# Swapping side chains on a nanobody against a YmaF family protein

The target is a YmaF family protein from Bacillota, possibly just one domain of it: MDNPNQNLSNNAKQTHVHEIQGSVEIAEQNDPHSHRFATISGEAIPYGMDHYHEVSFKTDFFREHYHEFQGHTTTAIPIGNSHLHYLESVTTANAGHKHGFRFATLIDDPTSGQH

The starting binder is a 123-residue nanobody: EVQLLESGGGEVQPGGSLRLSCAASGFGAIILSMSWYRQAPGKQREWVSTIFYDGITEYAESVKGRFTISRDNAKNTLYLQMSSLRAEDTAVYYCATFVLDVSSGSLTFPEYWGQGTLVTVKP

The predicted pose of the binder on its target:
């Protein structure tokens, strides 16, 4: 049976993504260290009249381990004519510890095709 | 500059309730998250709860089901409703906020902390 909500066809389109990069917070009192991450978000996921993005990454490999994360951003935060998103969370545990992290995405401002 | 002022701390019996408030002032920045932390004597400060820009909330496992974080966006005031209080909840509770600031011509993400409010759960 067909879904009566016409917005479902729009949700199947490619939308936009954000570049993400950062460093996790220092952890381990006996061996203080950090890790770096860089990735691209998933496509926009509708939430009412707004949206958010899924985030998945592995950190760099450092001190013979890495950490992972999977979750999602906040809804859009307006900046001028564009927007960005925020995420604050903790990584998975590895080597007996976790790292907190936070980032704002880059703004949604692709430059391809503009002259 | 954001300034944070906590209130609502005090003494309470086990099983009791308290509501903490954190008033934020000094505007011009977008509040990305507001959090409660606590520090018991002789212990490291620990995270309690966070409410994000979009209203999503998260809780430390030790307080889930007992504490509720909320925010009044019109007043820029953060609340922590604490119930079923236990002796281990005795601590100084701190409000913290993480903001997006564009005033310098680039994006910065300063963090602000209040001075704390003491919660004592009697044995």

Numbering runs sequentially along each chain, with no antibody scheme. Residues belong to the binder unless labelled as the target's. All structures and binding effects here are predictions, and they may not hold at the bench.

The site is mostly strand. Target I77, I79, L84, Y86 and A104 offer a largely nonpolar surface, alongside charged target E88 and R102 and a loop carrying target T74 and T75.

In the starting CDR1, I30 rests on target I77, L32 lies against target Y86, and S33 hydrogen-bonds to target E88. In CDR2, F52 meets target Y86 and E88, Y53 meets target I77, and D54 sits against both loop threonines, hydrogen-bonding to the backbone of target T75. CDR3 puts F98 on target Y86 and R102, L100 on target I79 and L84, and F109 on target A104, while E111 forms a salt bridge with target R102.

Each trial modifies the baseline, meaning the best design so far.

## Trial 1: L32W

L32W probably weakens binding a great deal. Leucine lies against target Y86, but with tryptophan the nanobody has no reliable docking position. The double ring may be too bulky for the space. The starting design remains the baseline.

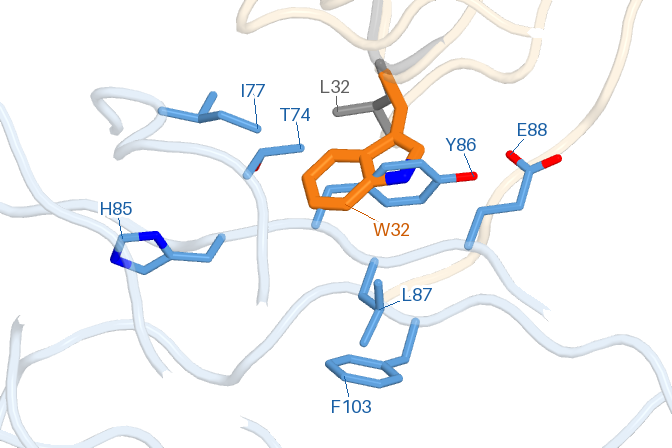
L32W is overlaid on the earlier pose near target I77 and Y86, with the old side chain gray, the new one orange and target residues blue. Dashes in these pictures mark polar contacts in a single prediction; the text counts only contacts that most of the models share.

## Trial 2: F98Y

Next to the baseline, the F98Y variant is predicted to bind about equally well. Tyrosine stays against target R102 and adds a hydrogen bond to it. However, both this position and F52 lose touch with target Y86, and the E111 salt bridge disappears. Gains and losses seem to cancel, and the swap is not kept.

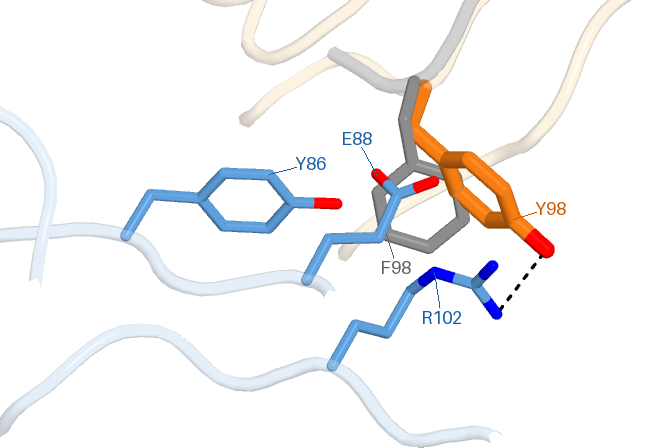
F98Y is shown with target Y86, E88 and R102.

## Trial 3: D54L, F98A and F109M

Put simply, D54L, F98A and F109M together are expected to make the binder stick far less tightly. No convincing complex emerges. Leucine cannot make aspartate's hydrogen bond to target T75, alanine lacks the ring that met target Y86 and R102, and methionine replaces the ring on target A104. Any of these could be responsible.

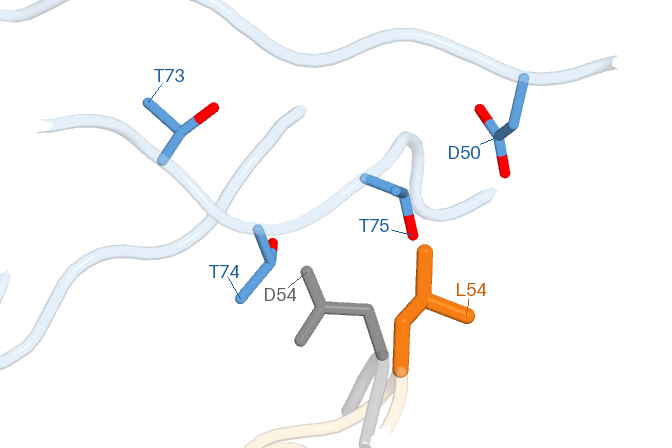
D54L is laid onto the earlier pose beside target T73, T74 and T75.

## Trial 4: I30S, L32V and F98D

Swapped into the baseline, I30S, L32V and F98D sharply impair predicted binding and leave the nanobody's placement uncertain. All three take nonpolar surface away from positions that covered target I77 or Y86, a plausible shared cause. Any attraction between the new aspartate and target R102 is apparently too little to compensate.

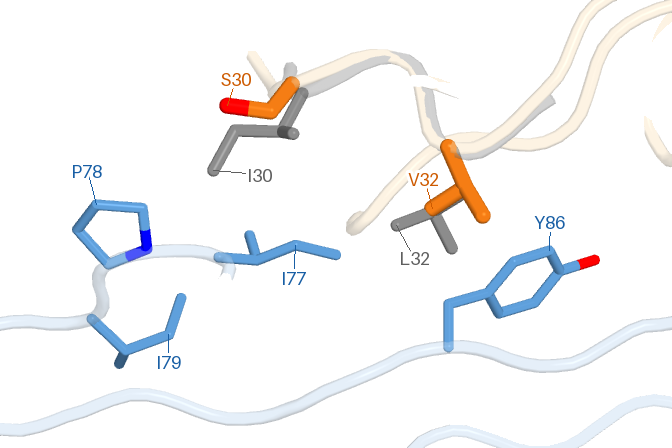
I30S and L32V are superimposed on the earlier pose near target I77, I79 and Y86.

## Trial 5: F52H and F98Y

F52H with F98Y is a probable setback for binding. Histidine keeps phenylalanine's contact with target E88, and Y98 still leans on target R102, but neither reaches target Y86. The E111 salt bridge goes too. Since F98Y alone is about neutral, suspicion falls on the more polar histidine or on the pairing.

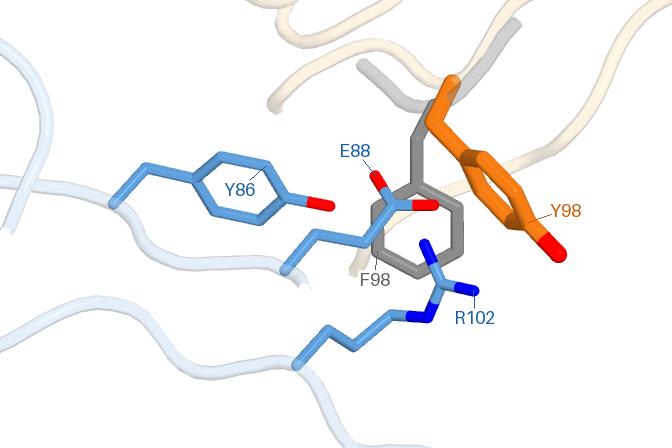
F98Y appears among target Y86, E88 and R102.

## Trial 6: F52L

Compared with the baseline, the F52L variant is modelled as binding better. Where phenylalanine touched target Y86 and E88, leucine touches target Y86 and T74. A smaller, branched side chain may fit better beside the threonine while keeping the tyrosine covered. F52L joins the baseline.

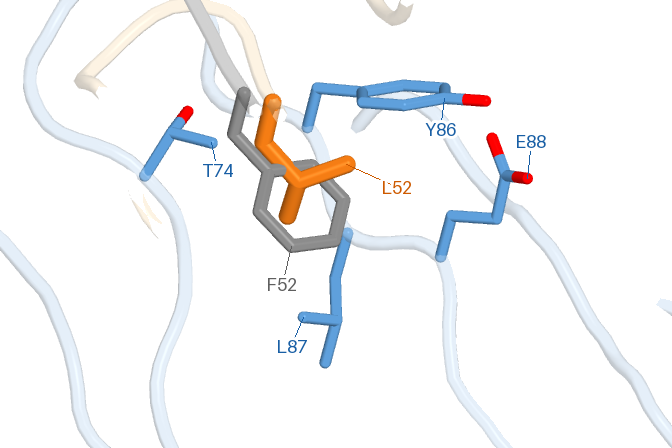
F52L is shown with target T74, Y86, L87 and E88.

## Trial 7: D54N and F98L

In short, D54N and F98L loosen the predicted grip severely, with no dependable binding arrangement. Asparagine keeps aspartate's shape but drops its charge, which could weaken the hydrogen bond to the backbone of target T75. Leucine removes the flat ring against target Y86 and R102. The trial cannot separate these effects.

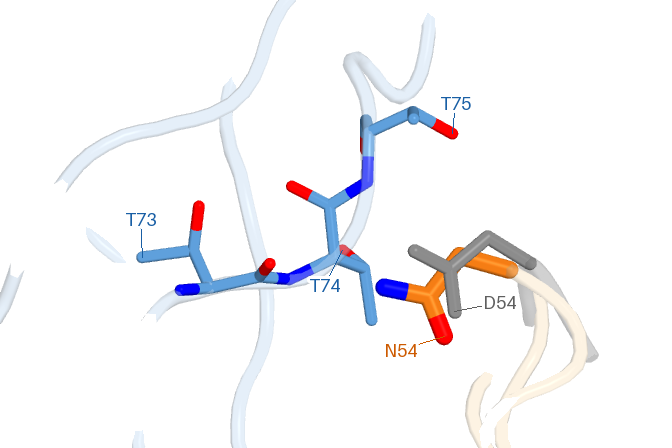
D54N is overlaid on the earlier pose next to target T73, T74 and T75.

## Trial 8: S33D and Y53V

Introducing S33D and Y53V greatly reduces computed binding, and the resulting geometry is too uncertain to read. Serine hydrogen-bonded to target E88, so aspartate would put two negative charges close together. Valine, meanwhile, may be too short to cover target I77 as tyrosine did.

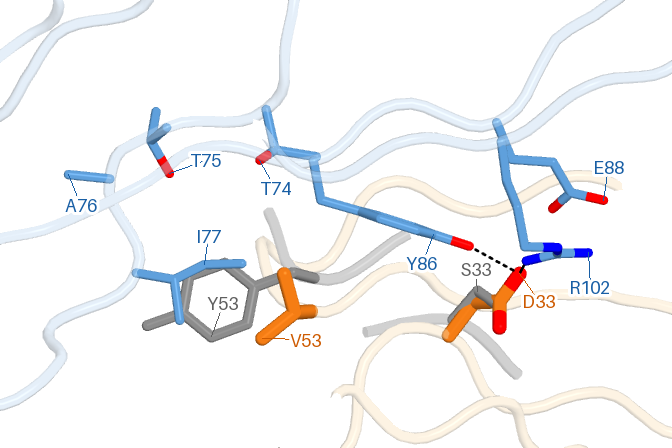
S33D and Y53V are drawn with target residues including T75, I77, Y86 and E88.

## Trial 9: L52F, L100I and S104G

L52F, L100I and S104G add up to a likely loss of affinity. The restored phenylalanine trades target T74 for target E88. Isoleucine keeps leucine's contacts with target I79 and L84, and position 104 has no lasting contact either way. Undoing trial 6 is the simplest explanation, though the other swaps may contribute.

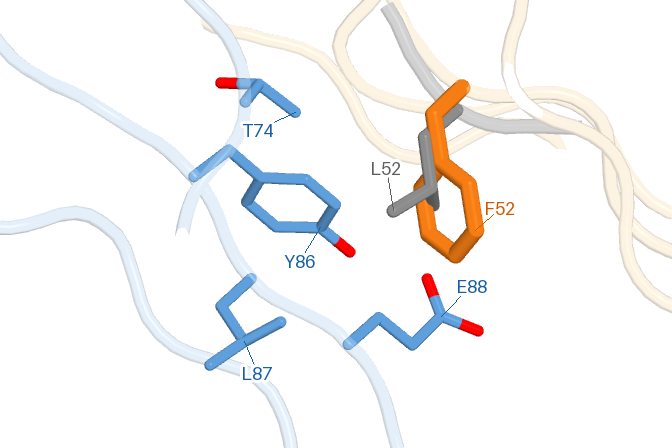
L52F sits among target T74, Y86, L87 and E88.

## Trial 10: Y53R and D54P

Against the baseline, the variant with Y53R and D54P is predicted to bind far worse, and it finds no clear seat on the target. Arginine puts a charge where tyrosine met nonpolar target I77. Proline has no side-chain group to hydrogen-bond with target T75, and it may also bend CDR2 out of shape.

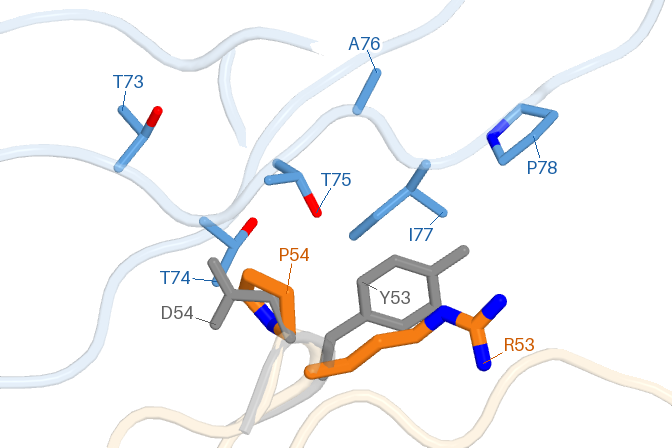
Y53R and D54P are placed on the earlier pose near target T74, T75 and I77.

## Trial 11: I30L, L32I and T50L

Simply stated, I30L, L32I and T50L make the modelled binder hold on much less tightly. Positions 30 and 32 still meet target I77 and Y86. L50 presses on target E88, which threonine only grazed. Elsewhere, F98 picks up target E88 and F109 picks up target Y86.

Meanwhile, D54 no longer nestles against target T75, L100 leaves target I79, and the E111 salt bridge breaks. The interface seems to shift, and crowding a charged glutamate with nonpolar groups may be costly.

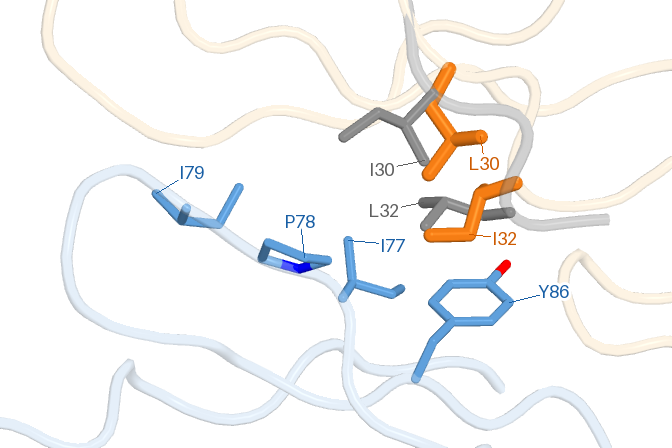
I30L and L32I are shown with target I77, P78, I79 and Y86.

## Trial 12: E111Q

Placed in the baseline, E111Q badly impairs predicted binding, leaving no trustworthy model of the complex. Glutamine is about the size of glutamate but neutral, so it cannot form the salt bridge with target R102. That attraction appears to matter in this version of CDR3.

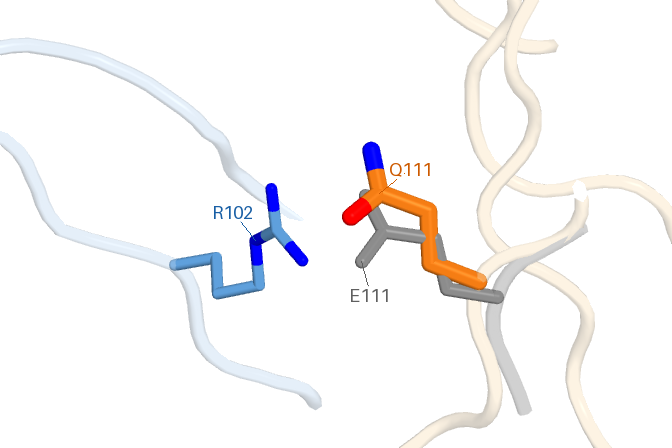
E111Q is overlaid on the earlier pose beside target R102.

## Trial 13: L32M

L32M is probably a major blow to binding, and the nanobody's position becomes unclear. Methionine is nonpolar like the leucine that lay on target Y86, but it is longer and unbranched. Together with the tryptophan result, this suggests that the spot selects for shape as well as greasiness.

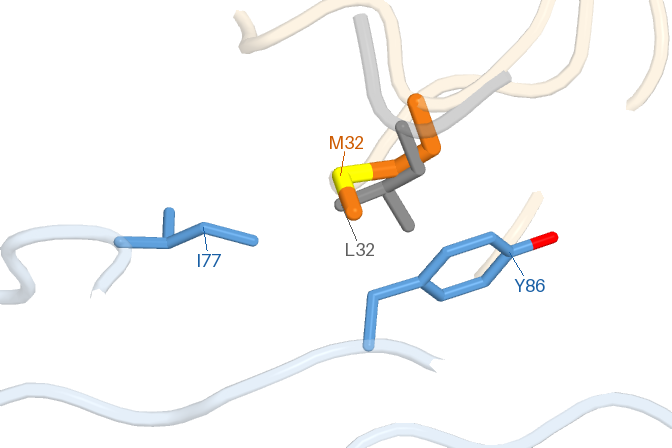
L32M is shown near target I77 and Y86.

## Trial 14: Y53K and I56L

Relative to the baseline, the variant with Y53K and I56L is expected to bind much worse. Lysine keeps tyrosine's contact with target I77 and adds a hydrogen bond to target T75. L56 settles on target H72, which isoleucine only brushed. These contacts do not explain the drop.

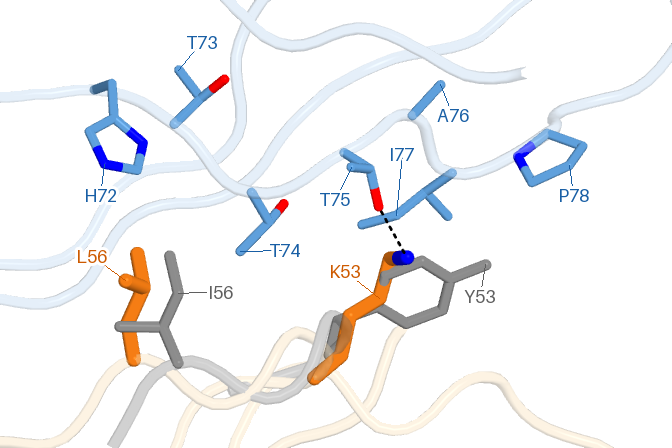
Y53K and I56L appear with target residues including H72, T75 and I77.

## Trial 15: D54T

Put plainly, D54T leaves the binder far less sticky in the prediction, with no well-defined docking. Threonine is neutral and branches close to the backbone, so it may miss the hydrogen bond that aspartate makes to target T75. This lone swap supports a role for D54 that the earlier combinations could only suggest.

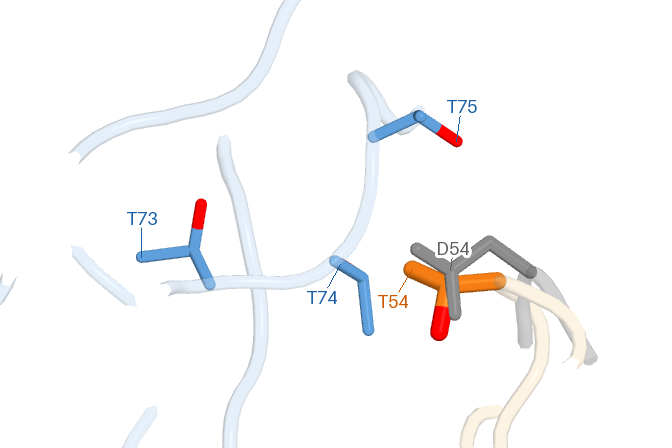
D54T is laid onto the earlier pose by target T73, T74 and T75.

## Trial 16: P110T and E111Q

Swapped in together, P110T and E111Q boost predicted binding. Q111 hydrogen-bonds to target R102 in place of the salt bridge, and the binder's V102 takes over from L100 on target I79. Position 110 makes no steady contact before or after.

E111Q alone does very poorly on this same baseline, so P110T makes the difference. Removing the rigid proline may let CDR3 settle in a way that suits glutamine, though P110T is untested by itself. Both swaps join F52L in the baseline.

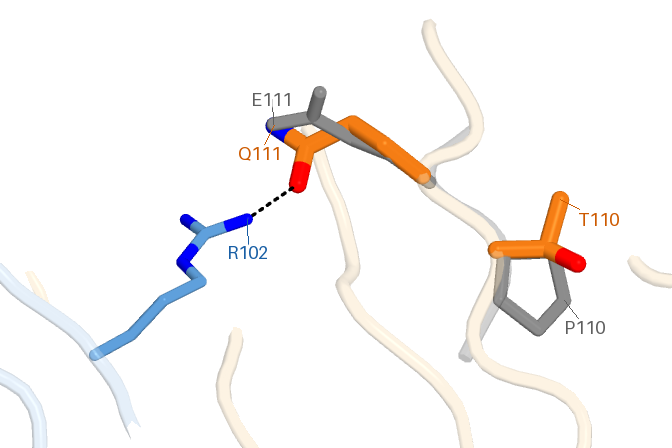
P110T and E111Q are shown with target R102.

## Trial 17: T50V, I56V and D101Y

T50V, I56V and D101Y bring a probable improvement in binding. V50 skims target E88 as threonine did, V56 gives up a faint touch on target H72, and position 101 has no regular partner in either form. L52 also loses a contact with target E88 that it shows in the latest baseline. The contacts offer no clear reason for the gain, and no single swap can claim it. All three are kept.

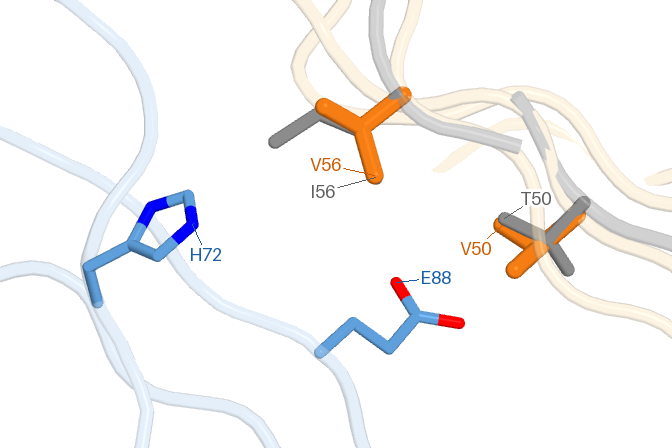
T50V and I56V are drawn with target H72 and E88.

## The final design

The best design carries T50V, F52L, I56V, D101Y, P110T and E111Q. It is predicted to bind far better than the start, and its interface is modelled with confidence.

Its sequence is: EVQLLESGGGEVQPGGSLRLSCAASGFGAIILSMSWYRQAPGKQREWVSVILYDGVTEYAESVKGRFTISRDNAKNTLYLQMSSLRAEDTAVYYCATFVLYVSSGSLTFTQYWGQGTLVTVKP

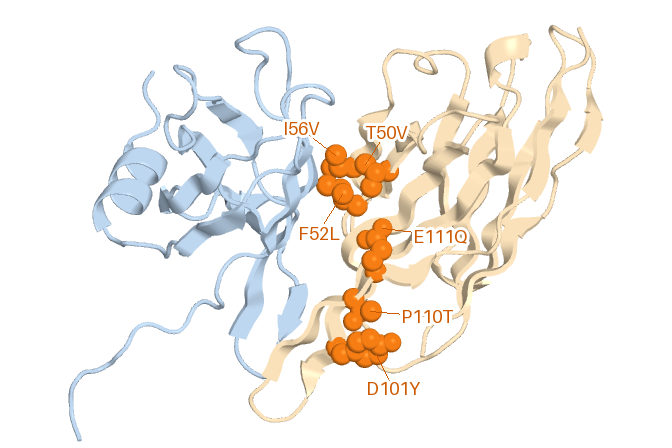
The whole final complex shows the target in pale blue, the binder in pale orange and the changed side chains as orange spheres.

## What this target wants

The predictions favor well-fitted nonpolar cover for the strands: I30 and Y53 on target I77, L32 and F98 on target Y86, V102 on target I79, and F109 on target A104. Leucine is the preferred residue tried at 32, and at 52, where it meets target T74. Position 98 tolerates tyrosine as well as phenylalanine. The case for I30, Y53 and F109 is softer, because they change only in combinations, and V102 is never varied.

Around that surface, the models favor matched polar partners: S33 for target E88, D54 for the backbone of target T75, and position 111 for target R102. That last partner can be glutamate, or glutamine when T110 accompanies it.

They argue against longer or bulkier side chains at 32, replacing D54, and neutralizing 111 on its own. More tentatively, they discourage losing the ring at 53 or 98, and placing an acid at 33 or a leucine at 50 beside target E88.